Researcher: How does a nanobody grip a site where a strand's hydrogen-bonding backbone lies beside greasy side chains and an acidic stretch of helix? The target is a bacterial ribosomal subunit interface protein.

Target sequence: MKIDITSRGFTPSSDLLELINSKLLKLDTFDKNISSIKVVLLKESRAEKVELIVQSKKNTYISKCYSSVFEKTMVKAIDNIKSQIQKGKSTY

Starting nanobody: QLQLVESGGGLVQAGGSMRLSCAASGSISGLLMGWHRQAPGKQRELVAAILEFLQWYDDSVKGRFTISRDNTKNTVYLQMNSLKVEDTAVYYCARLATPGYPESYWGQGTQVTVSS

Predicted complex (target, then binder):
């Protein structure tokens, strides 16, 4: 699994990079076939936005979320990806 | 303490390529590693960072620089392509502070000079 982070208009702190890494690695427990994750971080005056693009063997999952801080936005975006993965498995 | 020694810097013409190496005195497995640079008259800036599977690049170098690591050699690399005069700086390898490892370390740096 490869994680590529793009931050537009700012330099993320080391704490933010480690937070993103630790949270995204947990997606492996929901889909063992994830090959790559692209993270786009955008900091605007009133919003800290996250776009996640998760490539899996059978699927591409995309989530775009925002909140006031990246930590909360990451949680929202990851929960959205988890929901998409679980819906793909929910036939039984 | 982890010691970091940079090498591979020098003089290169604009448009050229160069690879920097950072030899660590111990294991770098699981550590957040990065490259900073400091140009004359400017503040030091982080240009690339790497964890086991994660990489980040500053917008000014994305697409031109590639950070990589070899944990068996305890070495971090920075491949720099399509070099510009603006890339002229002292480049520092660093171990970046994280919650489990609260202090950062960096080496003495290696000079990269890009001539037009």
């Amino acid at each position: 699994m490869k994680i590529d982070i793009t931050s537009r208009g700012f330099t993320p702190s080391s704490d933010l990079l480690e937070l993103i890494n630790s949270k995204l690695l947990k997606l492996d427990t929901f889909d063992k076939n994830i090959s790559s994750i692209k993270v786009v971080l955008l900091k605007e005056s009133r919003a800290e936005k996250v776009e996640l693009i998760v490539q899996s063997k059978k699927n591409t999952y995309i989530s775009k979320c925002y909140s006031s801080v990246f930590e909360k936005t990451m949680v929202k975006a990851i929960d959205n990806i988890k929901s998409q993965i679980q819906k793909g498995k929910s036939t039984y | 303490q982890l010691q970091l020694v940079e090498s591979g810097g020098g003089l290169v013409q604009a448009g050229g390529s160069m690879r920097l190496s950072c030899a660590a005195s111990g294991s770098i497995s699981g550590l957040l590693m990065g490259w900073h640079r400091q140009a004359p008259g400017k503040q030091r800036e982080l240009v690339a960072a790497i964890l086991e599977f994660l990489q980040w690049y500053d917008d000014s170098v994305k697409g031109r620089f590639t950070i990589s690591r070899d944990n068996t050699k305890n070495t971090v690399y920075l491949q720099m392509n399509s070099l510009k005069v603006e890339d002229t700086a002292v480049y520092y390898c660093a171990r970046l502070a994280t919650p489990g490892y609260p202090e950062s370390y960096w080496g003495q740096g290696t000079q990269v000079t890009v001539s037009s």

Modeller: It has to match polar groups while covering nonpolar ones. All structures and binding effects here are predictions; none of these binders has been made or assayed. Numbering runs sequentially along each chain, and mutations always belong to the binder.

Researcher: With the start as baseline, take L51F and L54F in CDR2. Both leucines touch target N21, and L54 also meets target I3, I5 and L17.

Modeller: The pair ranks lower, with no reliable binding pose. The rings may be too bulky, though neither can be blamed alone.

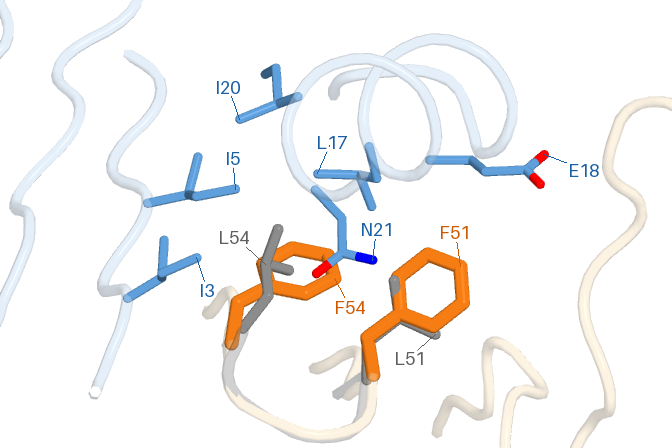
L51F and L54F near target I3, I5, L17 and N21, with old side chains gray, new ones orange and target residues blue. Only one of the repeated predictions is pictured each time, with dashes for its possible hydrogen bonds; the description keeps to bonds found in a majority of the models.

Researcher: What about Q55D with P99N? Binder Q55 pairs its backbone with target I3 and I5, while P99 in CDR3 grazes target D15 and E18.

Modeller: Together they are predicted to weaken binding. The placement is uncertain, so contacts offer no explanation.

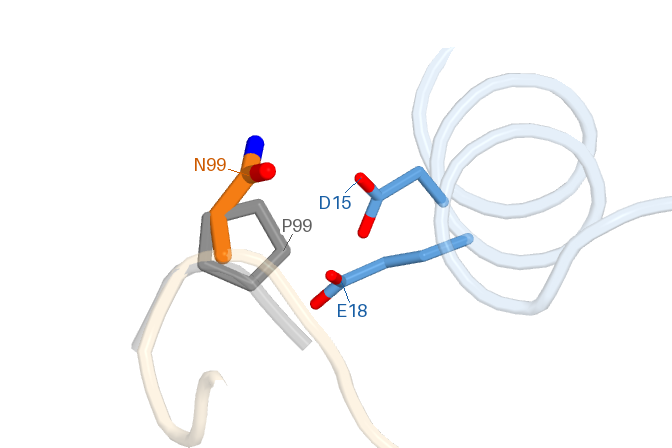
P99N overlaid on the baseline pose, beside target D15 and E18.

Researcher: And W56Y? This CDR2 tryptophan lies against target I5, T11, P12 and L17 and hydrogen-bonds to target S7.

Modeller: The modelled interface deteriorates sharply, and no dependable pose emerges. Tyrosine probably cannot reproduce the indole's combination of broad surface and well-placed hydrogen-bond donor.

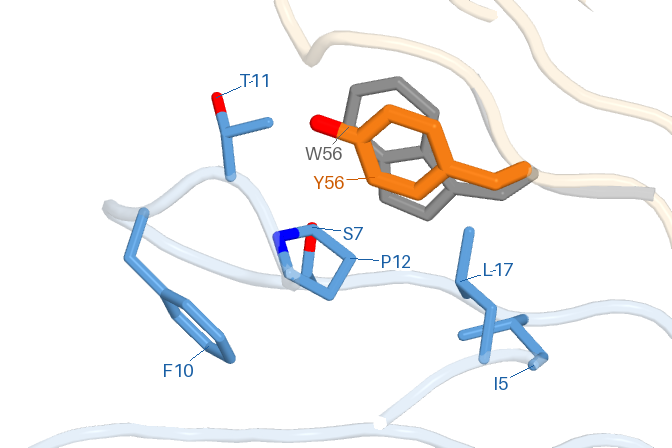
W56Y overlaid on the baseline pose, among target I5, S7, T11, P12 and L17.

Researcher: How does W56M fare in place of the same tryptophan?

Modeller: It is inferior by the score, without a settled pose. Methionine is nonpolar but has neither ring nor side-chain donor, suggesting that greasiness alone is insufficient.

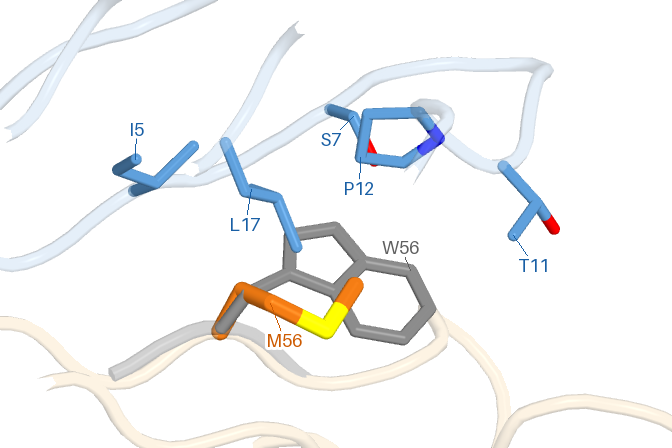
W56M overlaid on the baseline pose, with target I5, S7, T11, P12 and L17.

Researcher: Consider L54Y with Y57F. Binder L54 sits between the target's strand and helix, and binder Y57 only brushes target I5.

Modeller: That ranks far lower, and the nanobody cannot be placed with confidence. Crowding at position 54 is plausible, but this round does not separate the mutations.

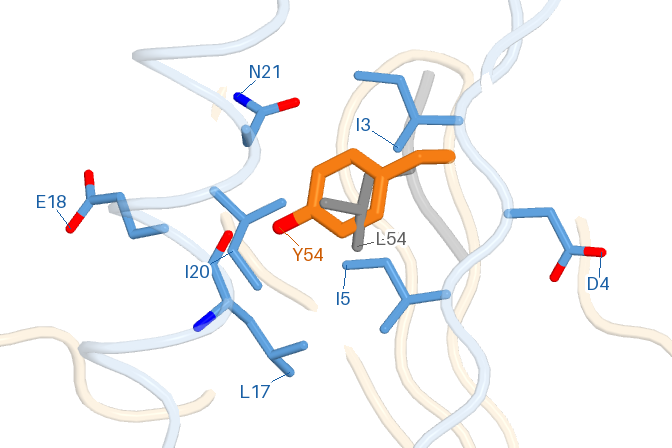
L54Y overlaid on the baseline pose, near target I3, I5, L17 and N21.

Researcher: Suppose W56M comes with P99L, replacing both the ring against target P12 and the proline skimming target D15 and E18?

Modeller: The combination is predicted to be very harmful, and its pose is unresolved. Since W56M alone costs less, leucine at 99 seems to add to the damage.

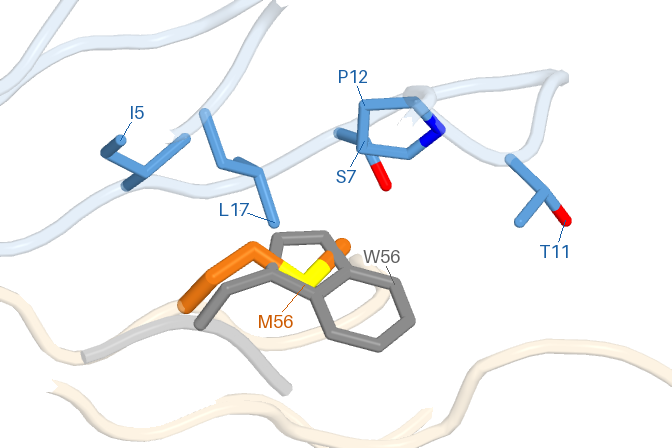
W56M among target I5, S7, T11, P12 and L17.

Researcher: What of L32H and F53L? In CDR1, L32 touches target S14. In CDR2, F53 rests against target M1 and L25 and pairs its backbone with target I3.

Modeller: This variant is far inferior by the score. With no trustworthy pose, the loss cannot be traced to either position.

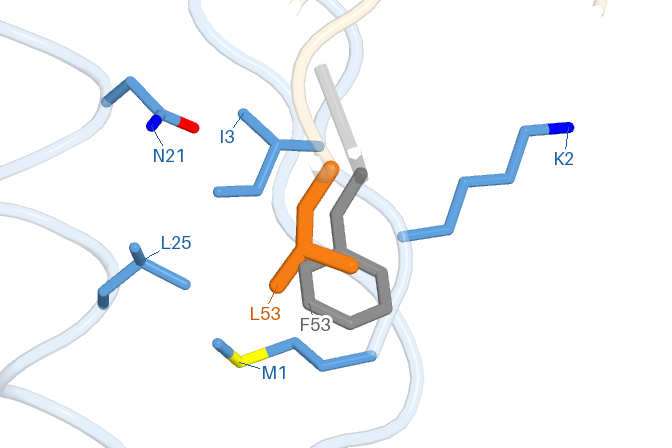
F53L near target M1, I3 and L25.

Researcher: And F53N with L54E, replacing the neighbours that cover target M1, L25, I3 and I5?

Modeller: They are predicted to weaken binding greatly, leaving no credible pose. Burying glutamate among the target's isoleucines would probably be costly, although the asparagine may contribute.

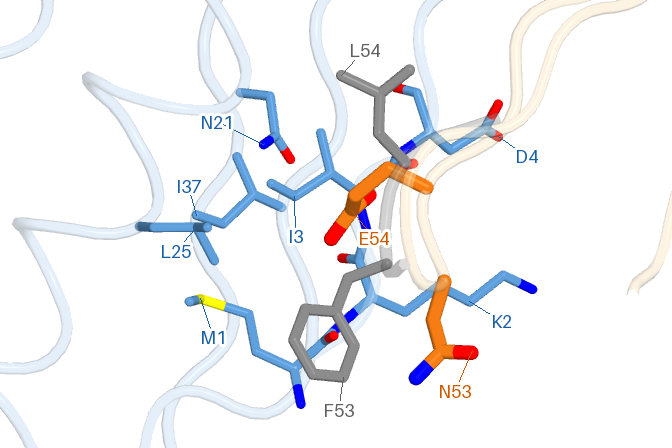
F53N and L54E overlaid on the baseline pose, near target M1, I3, N21 and L25.

Researcher: What does P99R do, given the proline's faint contact with target D15 and E18?

Modeller: It ranks far higher and becomes the baseline. Binder R99 forms a salt bridge with target D15 and hydrogen-bonds to it through the backbone. Binder L51, L54 and T98 also gain packing against target E18, I20 and S14, respectively. Charge pairing likely helps seat the nanobody along the acidic helix.

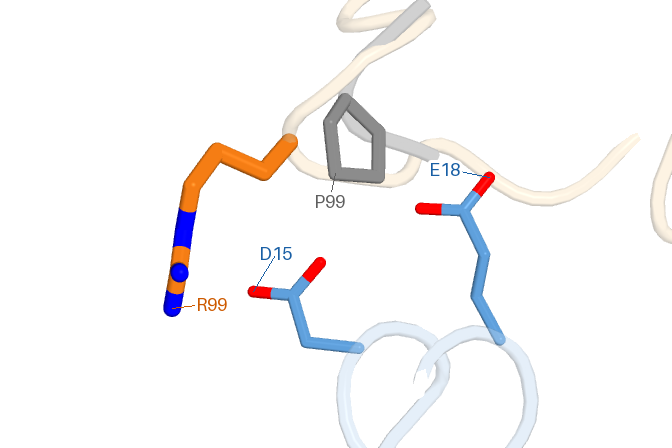
P99R beside target D15 and E18.

Researcher: On that baseline, binder L32 touches target S14 and L17. How about L32I?

Modeller: It is predicted to be harmless, ranking about level, and is not kept. Isoleucine touches target S14 and E18, and binder L96 also reaches that serine. The similar side chains apparently trade comparable contacts.

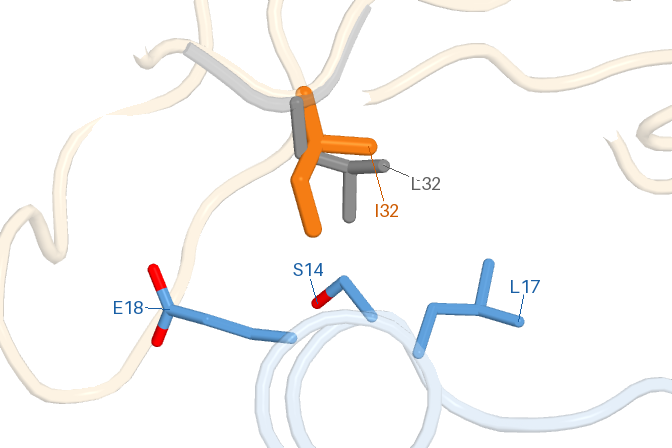
L32I with target S14, L17 and E18.

Researcher: Take Q55T with G100R. Binder Q55 pairs with the backbone of target I3 and I5, and G100 in CDR3 hardly reaches target E18.

Modeller: The modelled interface improves, and both join the baseline. Binder T55 preserves the pairing, and the R100 backbone hydrogen-bonds to target E18. Binder K62 gains a bond to the backbone of target I5, while binder A97 loses its bond to target S14. Threonine's preference for strands could help, as could positive charge near the acidic helix, but their shares are unknown.

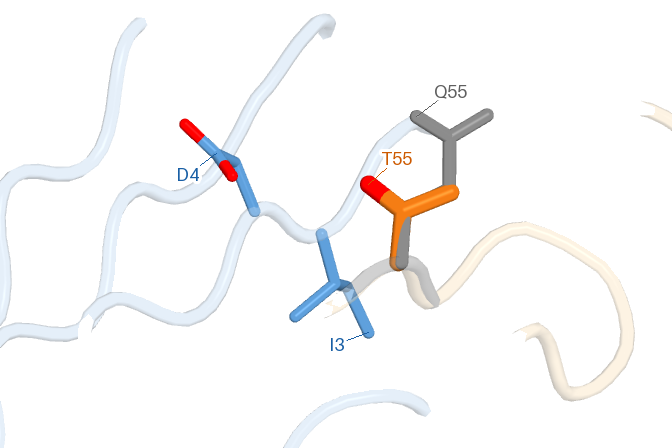
Q55T beside target I3 and D4.

Researcher: What about F53H and Y57E? Binder F53 now touches target M1 and pairs with target I3; binder Y57 just skims target D4 and I5.

Modeller: The pair is superior by the score and is carried forward. Binder H53 keeps the backbone pairing without the packing on target M1, and binder A97 regains its bond to target S14. Yet binder E57 sits near target D4, where like charges should repel, so the contacts do not readily explain the gain.

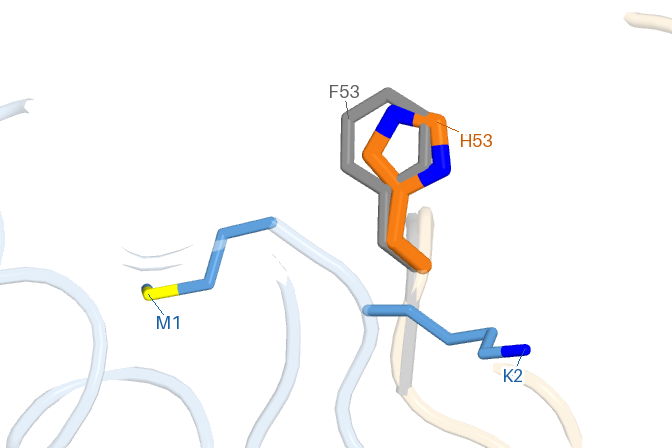
F53H beside target M1 and K2.

Researcher: And L32H with H53M? The leucine touches target S14, and the existing histidine pairs with target I3.

Modeller: That ranks lower, so the baseline stands. Binder H32 meets target S14 and L17, and binder M53 keeps the pairing while touching target K2. Binder T98, however, loses a hydrogen bond to target E18, which may outweigh the added packing.

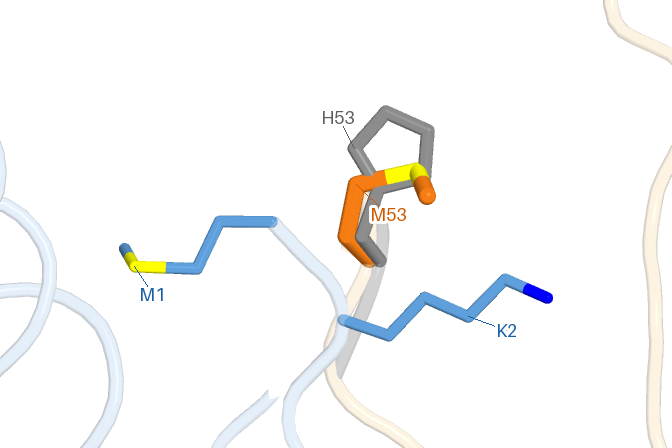
H53M beside target M1 and K2.

Researcher: Consider W56Q and A97L. Binder W56 covers target I5, T11 and P12 and bonds to target S7; the backbone of A97, in CDR3, bonds to target S14.

Modeller: The modelled interface deteriorates severely. Binder L97 retains its backbone bond. Binder Q56 touches target I5, P12 and L17, but the contacts with target T11 and S7 disappear. Losing the indole is the likely cause, consistent with the single mutations there, though A97L may contribute.

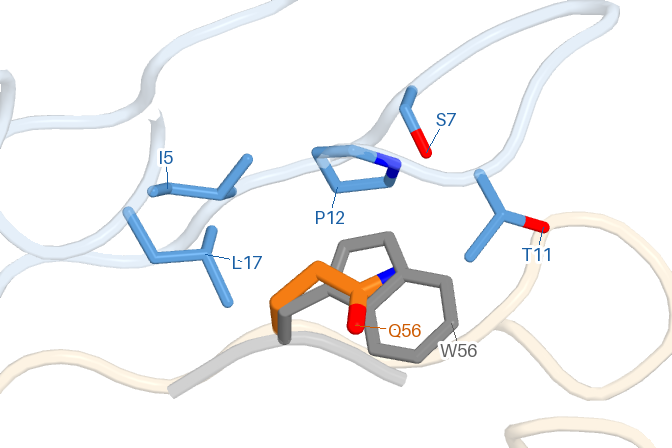
W56Q among target I5, S7, T11, P12 and L17.

Researcher: What if W56Q replaces that tryptophan while L32Y replaces the leucine against target S14?

Modeller: This ranks far lower, with no convincing pose. The missing indole is again a suspect, and the tyrosine's own effect is unknown.

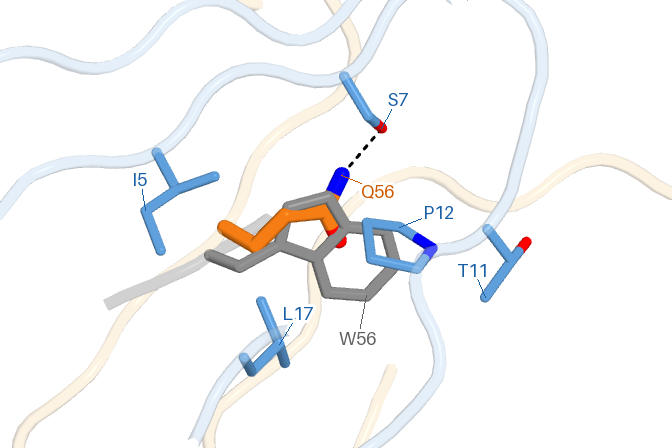
W56Q in this variant, with target I5, S7, T11, P12 and L17.

Researcher: How does L54Y fare alone? The leucine now contacts target I3, I5, I20 and N21.

Modeller: It is predicted to be strongly harmful. Tyrosine keeps those partners, and both it and binder W56 gain contact with target L17, so lost contacts are not the explanation. The space probably suits leucine better than a larger ring with a polar tip.

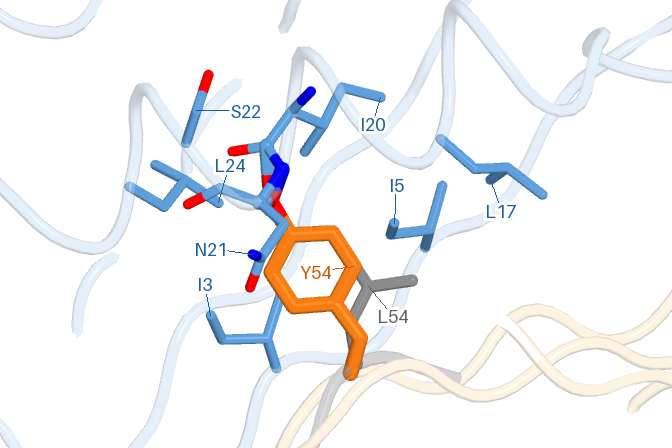
L54Y among target I3, I5, L17, I20 and N21.

Researcher: Which design comes out best overall?

Modeller: The one carrying F53H, Q55T, Y57E, P99R and G100R, which ranks far higher than the start and has a confidently predicted interface.

Its sequence: QLQLVESGGGLVQAGGSMRLSCAASGSISGLLMGWHRQAPGKQRELVAAILEHLTWEDDSVKGRFTISRDNTKNTVYLQMNSLKVEDTAVYYCARLATRRYPESYWGQGTQVTVSS

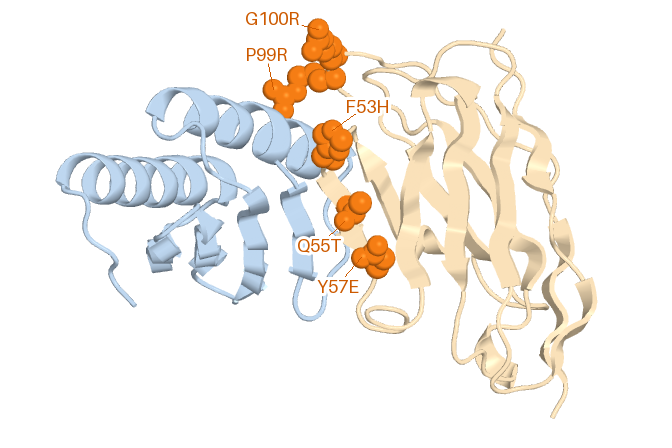
The final complex, with the target pale blue, the binder pale orange and side chains that differ from the start as orange spheres.

Researcher: So what does this target want from a binder?

Modeller: The predictions favor a CDR2 whose backbone at positions 53 and 55 pairs with target I3 and I5. Histidine and threonine serve there, though neither is assessed alone. Alongside, they favor leucine at 54, between strand and helix, and tryptophan at 56, covering target I5, T11 and P12 while bonding to target S7. In CDR3, arginine at 99, facing target D15, gives the clearest predicted gain. Binder A97 and T98 add hydrogen bonds to the helix, and framework K62 forms a salt bridge with target D4.

They disfavor replacing binder W56 or putting tyrosine at 54. Paired mutations also caution against phenylalanine or glutamate at 54 and histidine or tyrosine at 32, where leucine and isoleucine both fit.